Mutating a nanobody against an archaeal TfoX domain protein

The target is a TfoX N-terminal domain-containing protein from Archaea.

Target sequence, possibly one domain of the protein: MKWYNEELTSKLRESLEKEIIGWYKVTSKKMLGCPCYLANGKMFAGLITKAVVITKLTEFEIIEIKKLHETKPFNVGGKTLKKWGCLPLDPIDLKSILPLIVKSYERALNKK

Starting nanobody, numbered sequentially rather than by an antibody scheme: QVQLQESGGGLVQAGGSLRLSCAASGSNFRIRRMGWYRQAPGKQRELVAHSFGEYGEVYADSVKGRFTISRDNAKNTVYLQMNSLKPEDTAVYYCNAFVRTSSGDYYDYWGQGTQVTVSS

This is the structural model for those sequences.
Amino acid sequence: MKWYNEELTSKLRESLEKEIIGWYKVTSKKMLGCPCYLANGKMFAGLITKAVVITKLTEFEIIEIKKLHETKPFNVGGKTLKKWGCLPLDPIDLKSILPLIVKSYERALNKK
Amino acid sequence: QVQLQESGGGLVQAGGSLRLSCAASGSNFRIRRMGWYRQAPGKQRELVAHSFGEYGEVYADSVKGRFTISRDNAKNTVYLQMNSLKPEDTAVYYCNAFVRTSSGDYYDYWGQGTQVTVSS
Repeated sequence: MKWYNEELTSKLRESLEKEIIGWYKVTSKKMLGCPCYLANGKMFAGLITKAVVITKLTEFEIIEIKKLHETKPFNVGGKTLKKWGCLPLDPIDLKSILPLIVKSYERALNKK
Repeated sequence: QVQLQESGGGLVQAGGSLRLSCAASGSNFRIRRMGWYRQAPGKQRELVAHSFGEYGEVYADSVKGRFTISRDNAKNTVYLQMNSLKPEDTAVYYCNAFVRTSSGDYYDYWGQGTQVTVSS
């Protein structure tokens, strides 16, 4: 159904965009109504309602996130996307995951 | 108003090393990111490395493992240690700083560039 509610997520979106706006080759678009952020045309992050999605993480990084943050499985069409971290966050906690966003960004930027 | 001053470029043999420096000066600014770009003749300017401070560094794959970016926040200076240089690293290297002013505006500042030439 609807994956993204702007009214509930606007502060998180604004905080995220303040950090990543102007990064080299970063663009944004909406996919299924969700803000998605691309580096060199490859998605590295996105938003769903009250949560940040990070798309280019290793299995080790996902395991480490689960030790430190509440995470949700990210399911599309009945499938769980194993390499995507879905982190419900308040905007104040965004800085704690910025290292992971930077890693995902680097991988997207360099992916052929 | 921020000014960027690069130094450390020059001619070096393949396999050699250089260290670039870029000092930012000016008043009433807060640096969000500092980094290095390069442009070879006839090519588009490309990212070499960005420093995000405590949040990490990003490198182009072509330089990963050979180049290291670092920052000295007290001096508003970014460095690029370039090891195992190759002729394809020949380019003008530009320092970039992305800053936010007290008014909330964002500005990109660029240095004048420093030539790096790697002979085979």

All structures and effects on binding here are computed estimates, and none has been tested by experiment.

Problem: Can you tell me whether R33S in the binder's CDR1, together with F98Y in CDR3, improves predicted affinity?

Solution: No, predicted affinity drops sharply. In the starting design, our first baseline, Arg33 hydrogen-bonds to the backbone of target Gly22 and rests against Trp23, while binder Phe98 only grazes target Ile21. The variant has no reliable binding position. Serine is probably too short to replace arginine, but either mutation could be responsible.

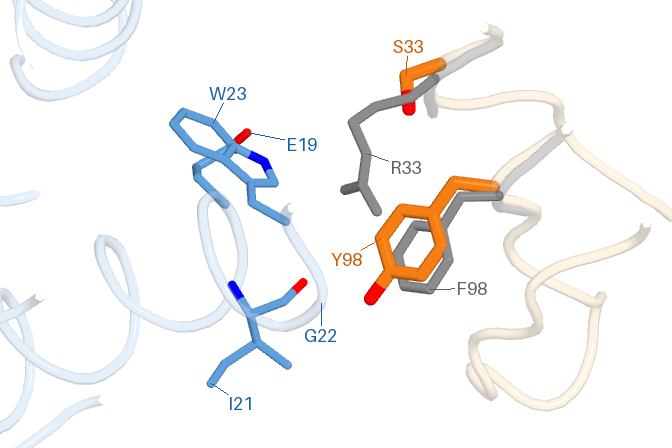
R33S and F98Y overlaid on the baseline pose, with old side chains gray, new ones orange, and target Glu19, Ile21, Gly22 and Trp23 blue. Only one of the repeated predictions is pictured each time, with dashes for its possible hydrogen bonds; some don't hold up in repeat predictions, and the text doesn't count them.

Problem: Hypothetically, would V58H in CDR2 make this binder worse or better?

Solution: Far worse, by prediction. Val58 sits against Tyr105 and Glu106 on a target helix, and with histidine no convincing complex forms. A larger, more polar ring may not fit where the compact valine does.

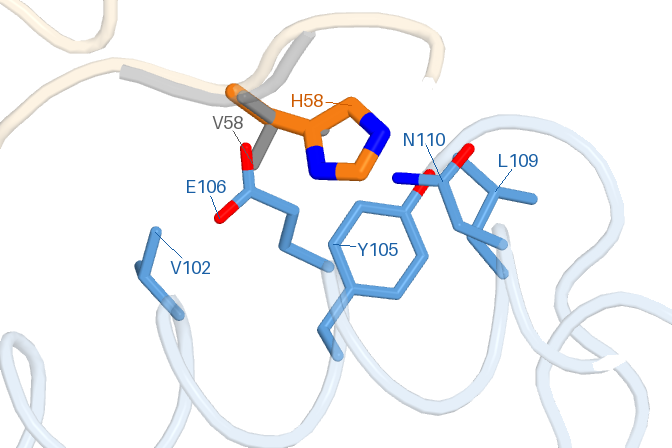
V58H overlaid on the baseline pose, with target Val102, Tyr105, Glu106, Leu109 and Asn110.

Problem: Does Y59L in CDR2 make the modelled association less stable?

Solution: Yes, much less stable in the model. Tyr59 makes backbone hydrogen bonds to target Glu106 and Asn110. Leucine could in principle keep these, so the contacts do not explain why the variant's placement becomes uncertain. Perhaps the ring helps hold that backbone in position.

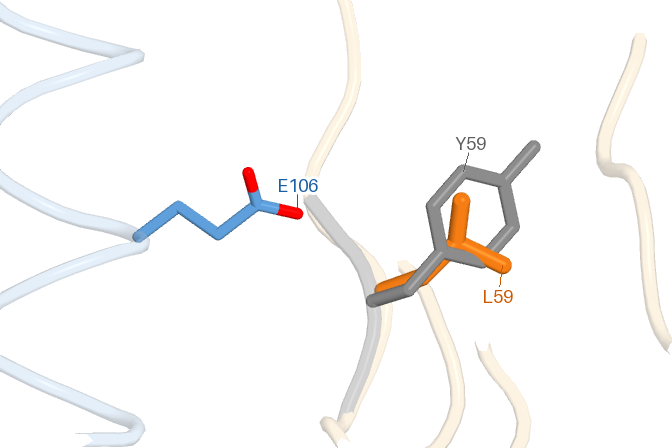
Y59L overlaid on the baseline pose, with target Glu106.

Problem: Is predicted binding better after pairing Y59L with H50S, also in CDR2, or not?

Solution: It is predicted to be worse. His50 only brushes target Tyr24 and Tyr105, and the variant again lacks a dependable pose. The setback is smaller than with Y59L alone, so serine may compensate in part, though no contact shows how.

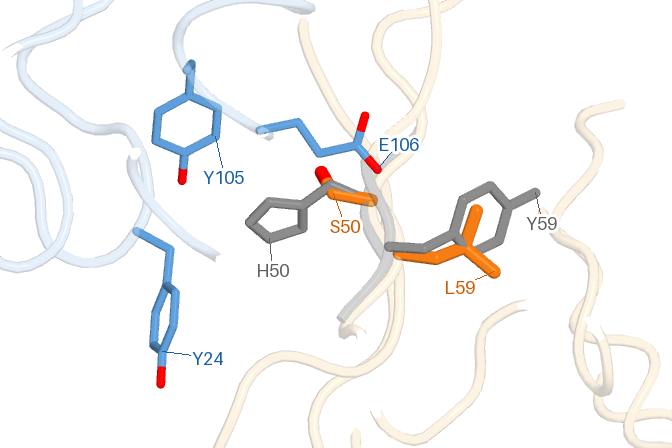
H50S and Y59L, with target Tyr24, Tyr105 and Glu106.

Problem: Would you say that E57R in CDR2 improves predicted affinity?

Solution: No, predicted affinity falls steeply. Glu57 hardly reaches target Val102 and Glu106, yet with arginine the binder cannot be placed with confidence. A positive charge near a target glutamate looks attractive on paper, and these faint contacts leave the loss unexplained.

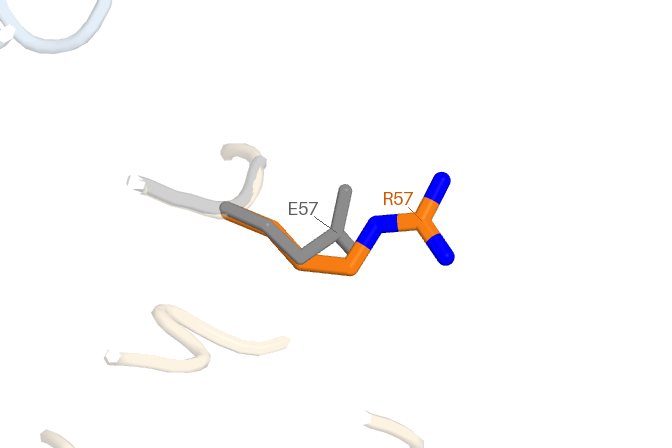
E57R, with no target residue near enough to draw.

Problem: Would R32Y and R33H together in CDR1 make binding worse or better?

Solution: Much worse, as computed. Arg32 forms a salt bridge with target Glu19, and Arg33 engages target Gly22 and Trp23. With both replaced, no clear binding mode emerges. The rings may lack arginine's flexible reach, but we cannot divide the blame between them.

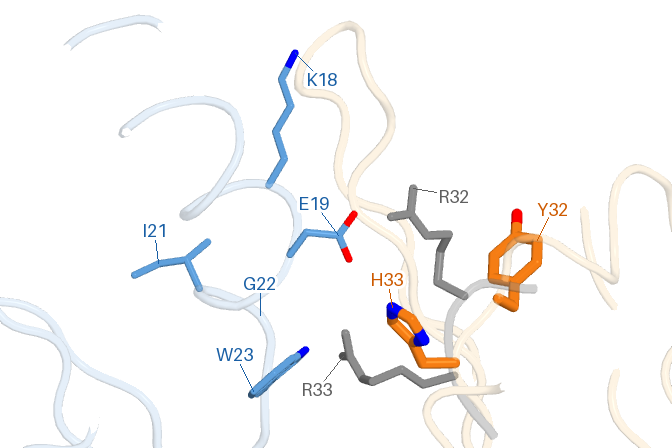
R32Y and R33H, with target Lys18, Glu19, Ile21, Gly22 and Trp23.

Problem: Does I31V in CDR1 make the association less stable?

Solution: No, the modelled association becomes more stable, and I31V joins the baseline. Neither isoleucine nor valine keeps a steady contact with the target, but binder Tyr106 in CDR3 now leans against target Lys18. Trimming one carbon may act indirectly, by changing how the loops settle.

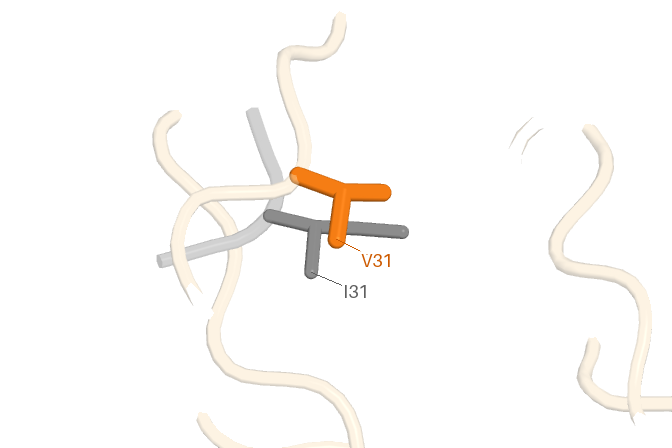
I31V, with no target residue near enough to draw.

Problem: Is binding better after Y55E in CDR2, or not?

Solution: No, it is predicted to be far worse. Tyr55 lies against Lys95, Leu98 and Pro99 on a target helix, and the variant finds no trustworthy pose. Although lysine is positive, its hydrocarbon stem and those neighbours offer a largely nonpolar surface, which probably suits a ring better than a carboxylate.

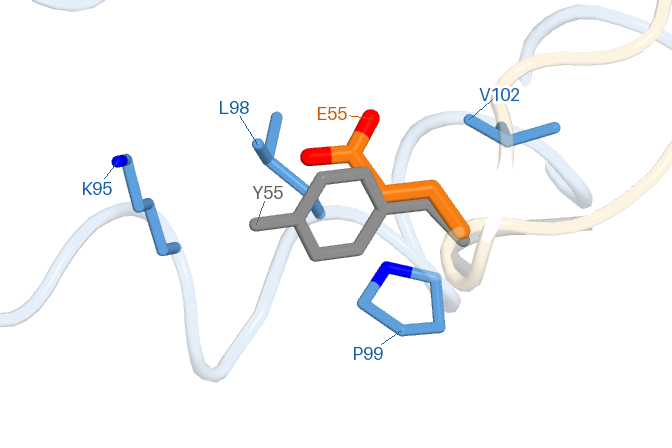
Y55E overlaid on the baseline pose, with target Lys95, Leu98, Pro99 and Val102.

Problem: Could you tell me whether F52W in CDR2 improves affinity?

Solution: No, computed affinity drops greatly. Phe52 nestles among target Trp23, Val102 and Tyr105, whereas tryptophan leaves the complex poorly defined. Both are aromatic, so the likely difficulty is the size or shape of the double ring.

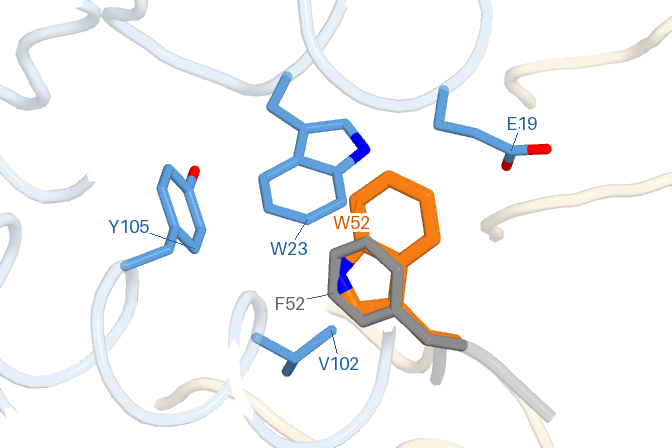
F52W, with target Glu19, Trp23, Val102 and Tyr105.

Problem: Suppose we make F52Q at the same position: would binding be worse or better?

Solution: Far worse, the prediction says. No credible pose remains once a polar amide replaces the ring that meets target Trp23, Val102 and Tyr105. Taken with tryptophan, this suggests that the site needs both nonpolar character and a close fit.

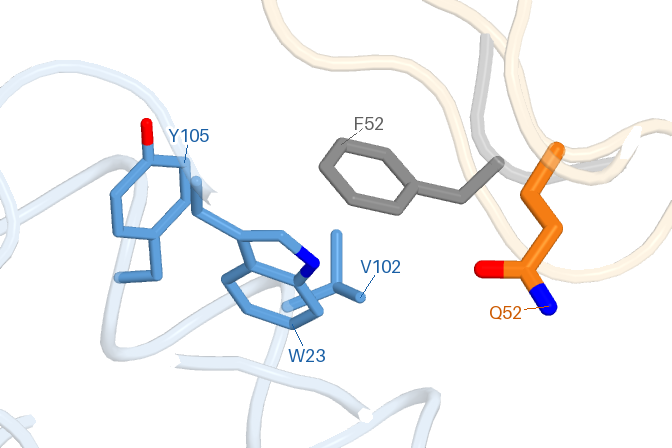
F52Q overlaid on the baseline pose, with target Trp23, Val102 and Tyr105.

Problem: Do Y106E and D108N in the binder's CDR3 make the association less stable?

Solution: No, it is predicted to become more stable, and both mutations enter the baseline. Binder Tyr106 rested on target Lys18, which the new glutamate only skims. Binder position 108 has no lasting contact before or after. Moving a negative charge toward the lysine may help, but no salt bridge appears, and neither mutation is tested alone.

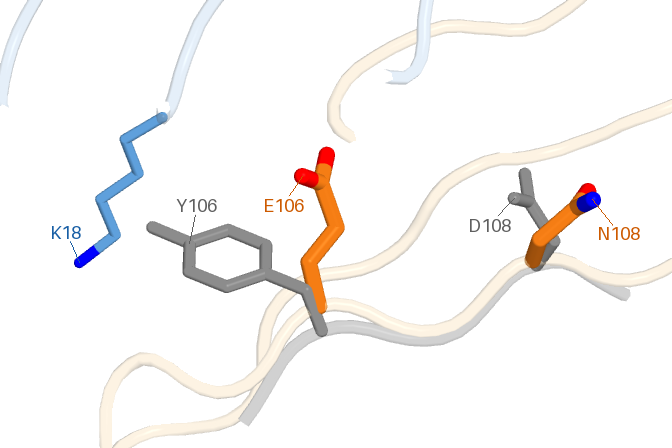
Y106E and D108N, with target Lys18.

Problem: Is binding better after Y55Q in CDR2, or not?

Solution: No, modelled binding is much worse. Tyrosine's packing against target Lys95, Leu98 and Pro99 gives way to an uncertain pose. Glutamine is neutral, so charge alone is unlikely to explain the earlier glutamate result. Both variants lack the ring.

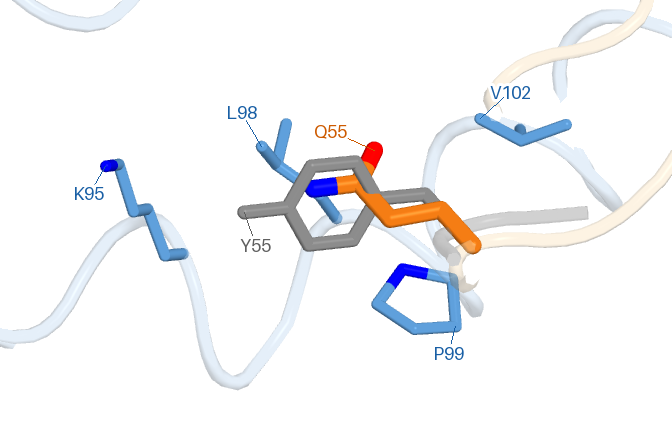
Y55Q overlaid on the baseline pose, with target Lys95, Leu98, Pro99 and Val102.

Problem: Can you say whether R100Y in CDR3 improves affinity?

Solution: No, predicted affinity is about steady, and the baseline keeps Arg100. That arginine sits near the similarly charged target Lys18, which tyrosine touches only lightly. Removing a repulsion sounds useful, but perhaps this one costs little, since long side chains can bend apart.

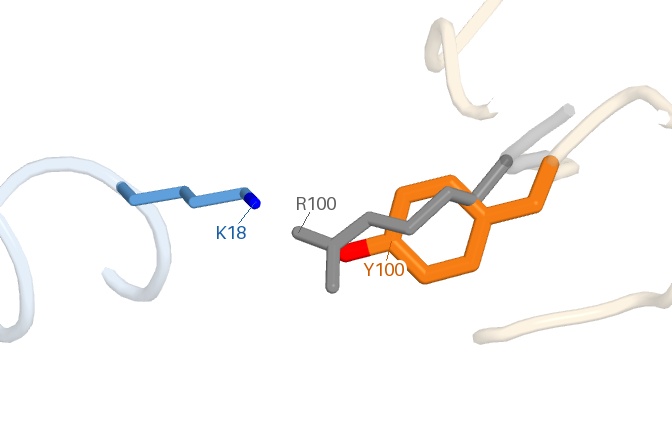
R100Y, with target Lys18.

Problem: Hypothetically, would Y55V in CDR2 make this binder worse or better?

Solution: Far worse in the prediction, with no settled position on the target. Valine is nonpolar, but probably too short to cover target Lys95, Leu98 and Pro99 as tyrosine does. Hydrophobicity alone seems insufficient here.

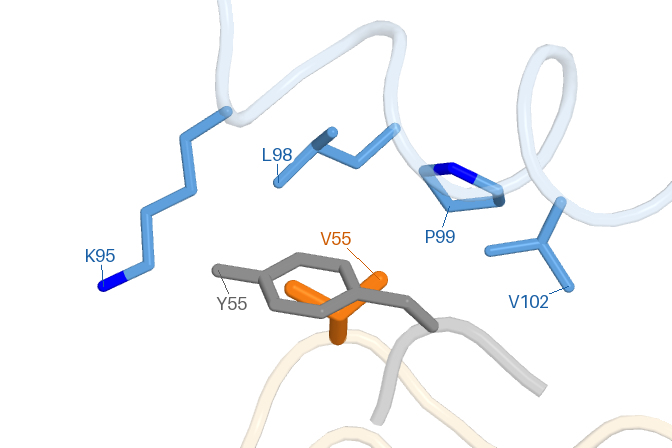
Y55V, with target Lys95, Leu98, Pro99 and Val102.

Problem: Do F52K and Y59A, both in CDR2, make the association less stable?

Solution: Yes, the computed association is far less stable, and its geometry is unreliable. Lysine brings a charge to where Phe52 meets target Trp23, Val102 and Tyr105. Alanine removes the ring from a residue whose backbone bonds to target Glu106 and Asn110. Either could plausibly do the damage.

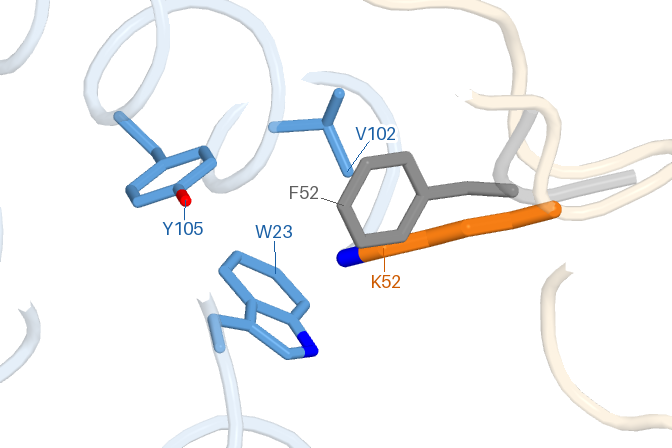
F52K overlaid on the baseline pose, with target Trp23, Val102 and Tyr105.

Problem: Is binding better after Y55E, now that the baseline carries Y106E and D108N, or not?

Solution: No, it is again predicted to be far worse. Without tyrosine against target Lys95, Leu98 and Pro99, the binder has no convincing placement. The CDR3 mutations apparently do not relieve the need for this CDR2 ring.

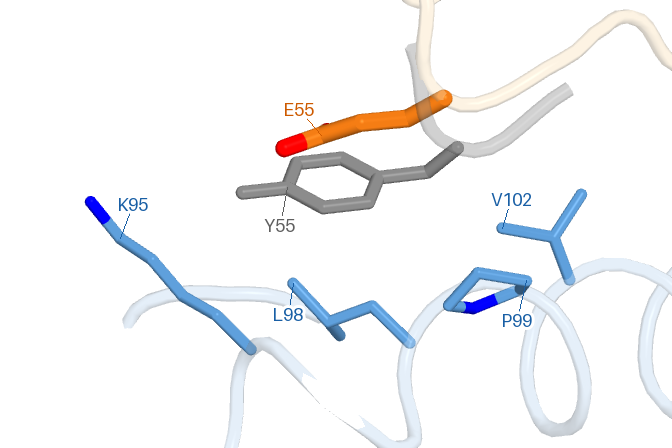
Y55E overlaid on the baseline pose, with target Lys95, Leu98, Pro99 and Val102.

Problem: Would you expect R33F in CDR1 to improve affinity?

Solution: No, predicted affinity drops a long way. Arg33 presses against target Trp23, which phenylalanine scarcely reaches. Binder Phe98 gains packing against target Gly22, but binder Leu47 loses its packing with target Tyr24, as does binder Val58 with target Tyr105. The arginine may therefore help seat the whole binding face.

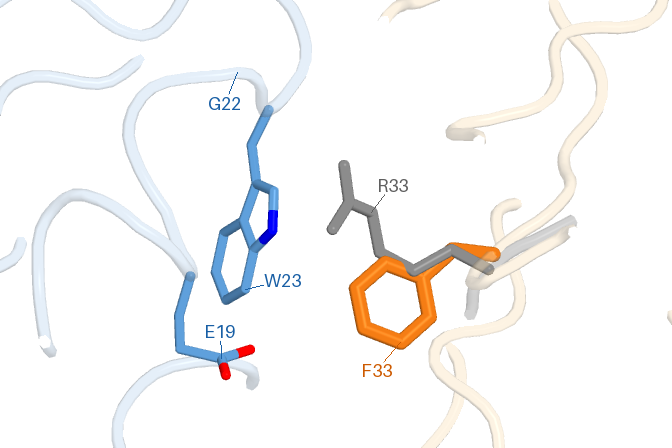
R33F, with target Glu19, Gly22 and Trp23.

Problem: Would R32K in CDR1 make this binder worse or better?

Solution: Better, by prediction, and R32K joins the baseline. Arg32 forms a salt bridge with target Glu19, while lysine keeps the positive charge but makes no persistent contact. The bridge thus appears dispensable, although the contacts do not explain the gain.

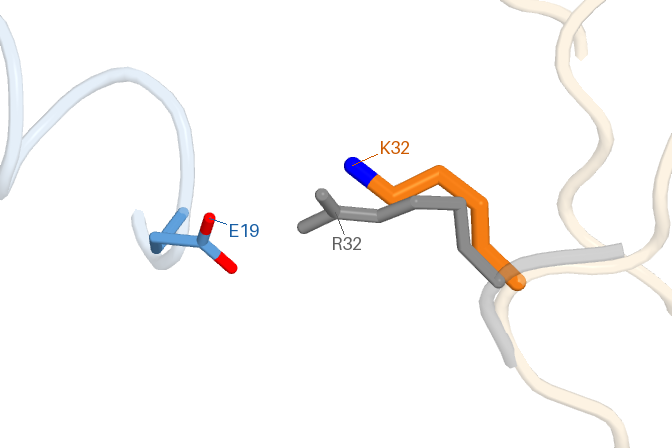
R32K, with target Glu19.

Problem: Does N28G in CDR1 make the association less stable?

Solution: No, modelled stability is about the same, and the baseline keeps Asn28. Neither asparagine nor glycine engages the target steadily, which may be why removing the side chain matters little.

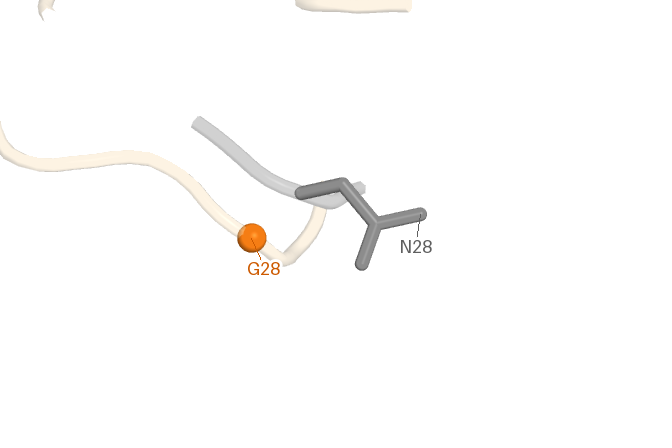
N28G, with no target residue near enough to draw.

The best design overall carries I31V, R32K, Y106E and D108N: QVQLQESGGGLVQAGGSLRLSCAASGSNFRVKRMGWYRQAPGKQRELVAHSFGEYGEVYADSVKGRFTISRDNAKNTVYLQMNSLKPEDTAVYYCNAFVRTSSGDEYNYWGQGTQVTVSS

It is predicted to bind far better than the starting nanobody, with moderate confidence in the modelled interface.

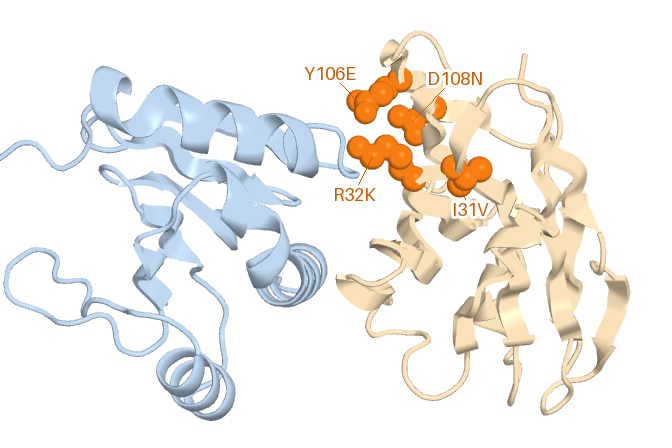
The final complex, with the target pale blue, the binder pale orange and the side chains that differ from the start as orange spheres.

What, then, does this target want from a binder? The predictions favor a closely fitted CDR2. That means Phe52 among target Trp23, Val102 and Tyr105, the broad ring of Tyr55 over target Lys95, Leu98 and Pro99, and a compact Val58 against target Tyr105 and Glu106. They also favor keeping Tyr59, with its backbone bonds to target Glu106 and Asn110, and the long Arg33 of CDR1 at target Gly22 and Trp23.

The binder's framework completes the modelled interface, although no variant probes it. Tyr37, Leu47 and the backbone of Arg45 meet target Tyr24, Asp61 meets target Asn110, and Lys64 forms a salt bridge with target Glu106.

The predictions argue against a bulkier or polar residue at binder position 52, a polar nonaromatic or short one at 55, phenylalanine at 33, arginine at 57, histidine at 58 and leucine at 59. They favor leaving that core intact and adjusting its margins, with valine at 31, lysine at 32, and glutamate at 106 paired with asparagine at 108.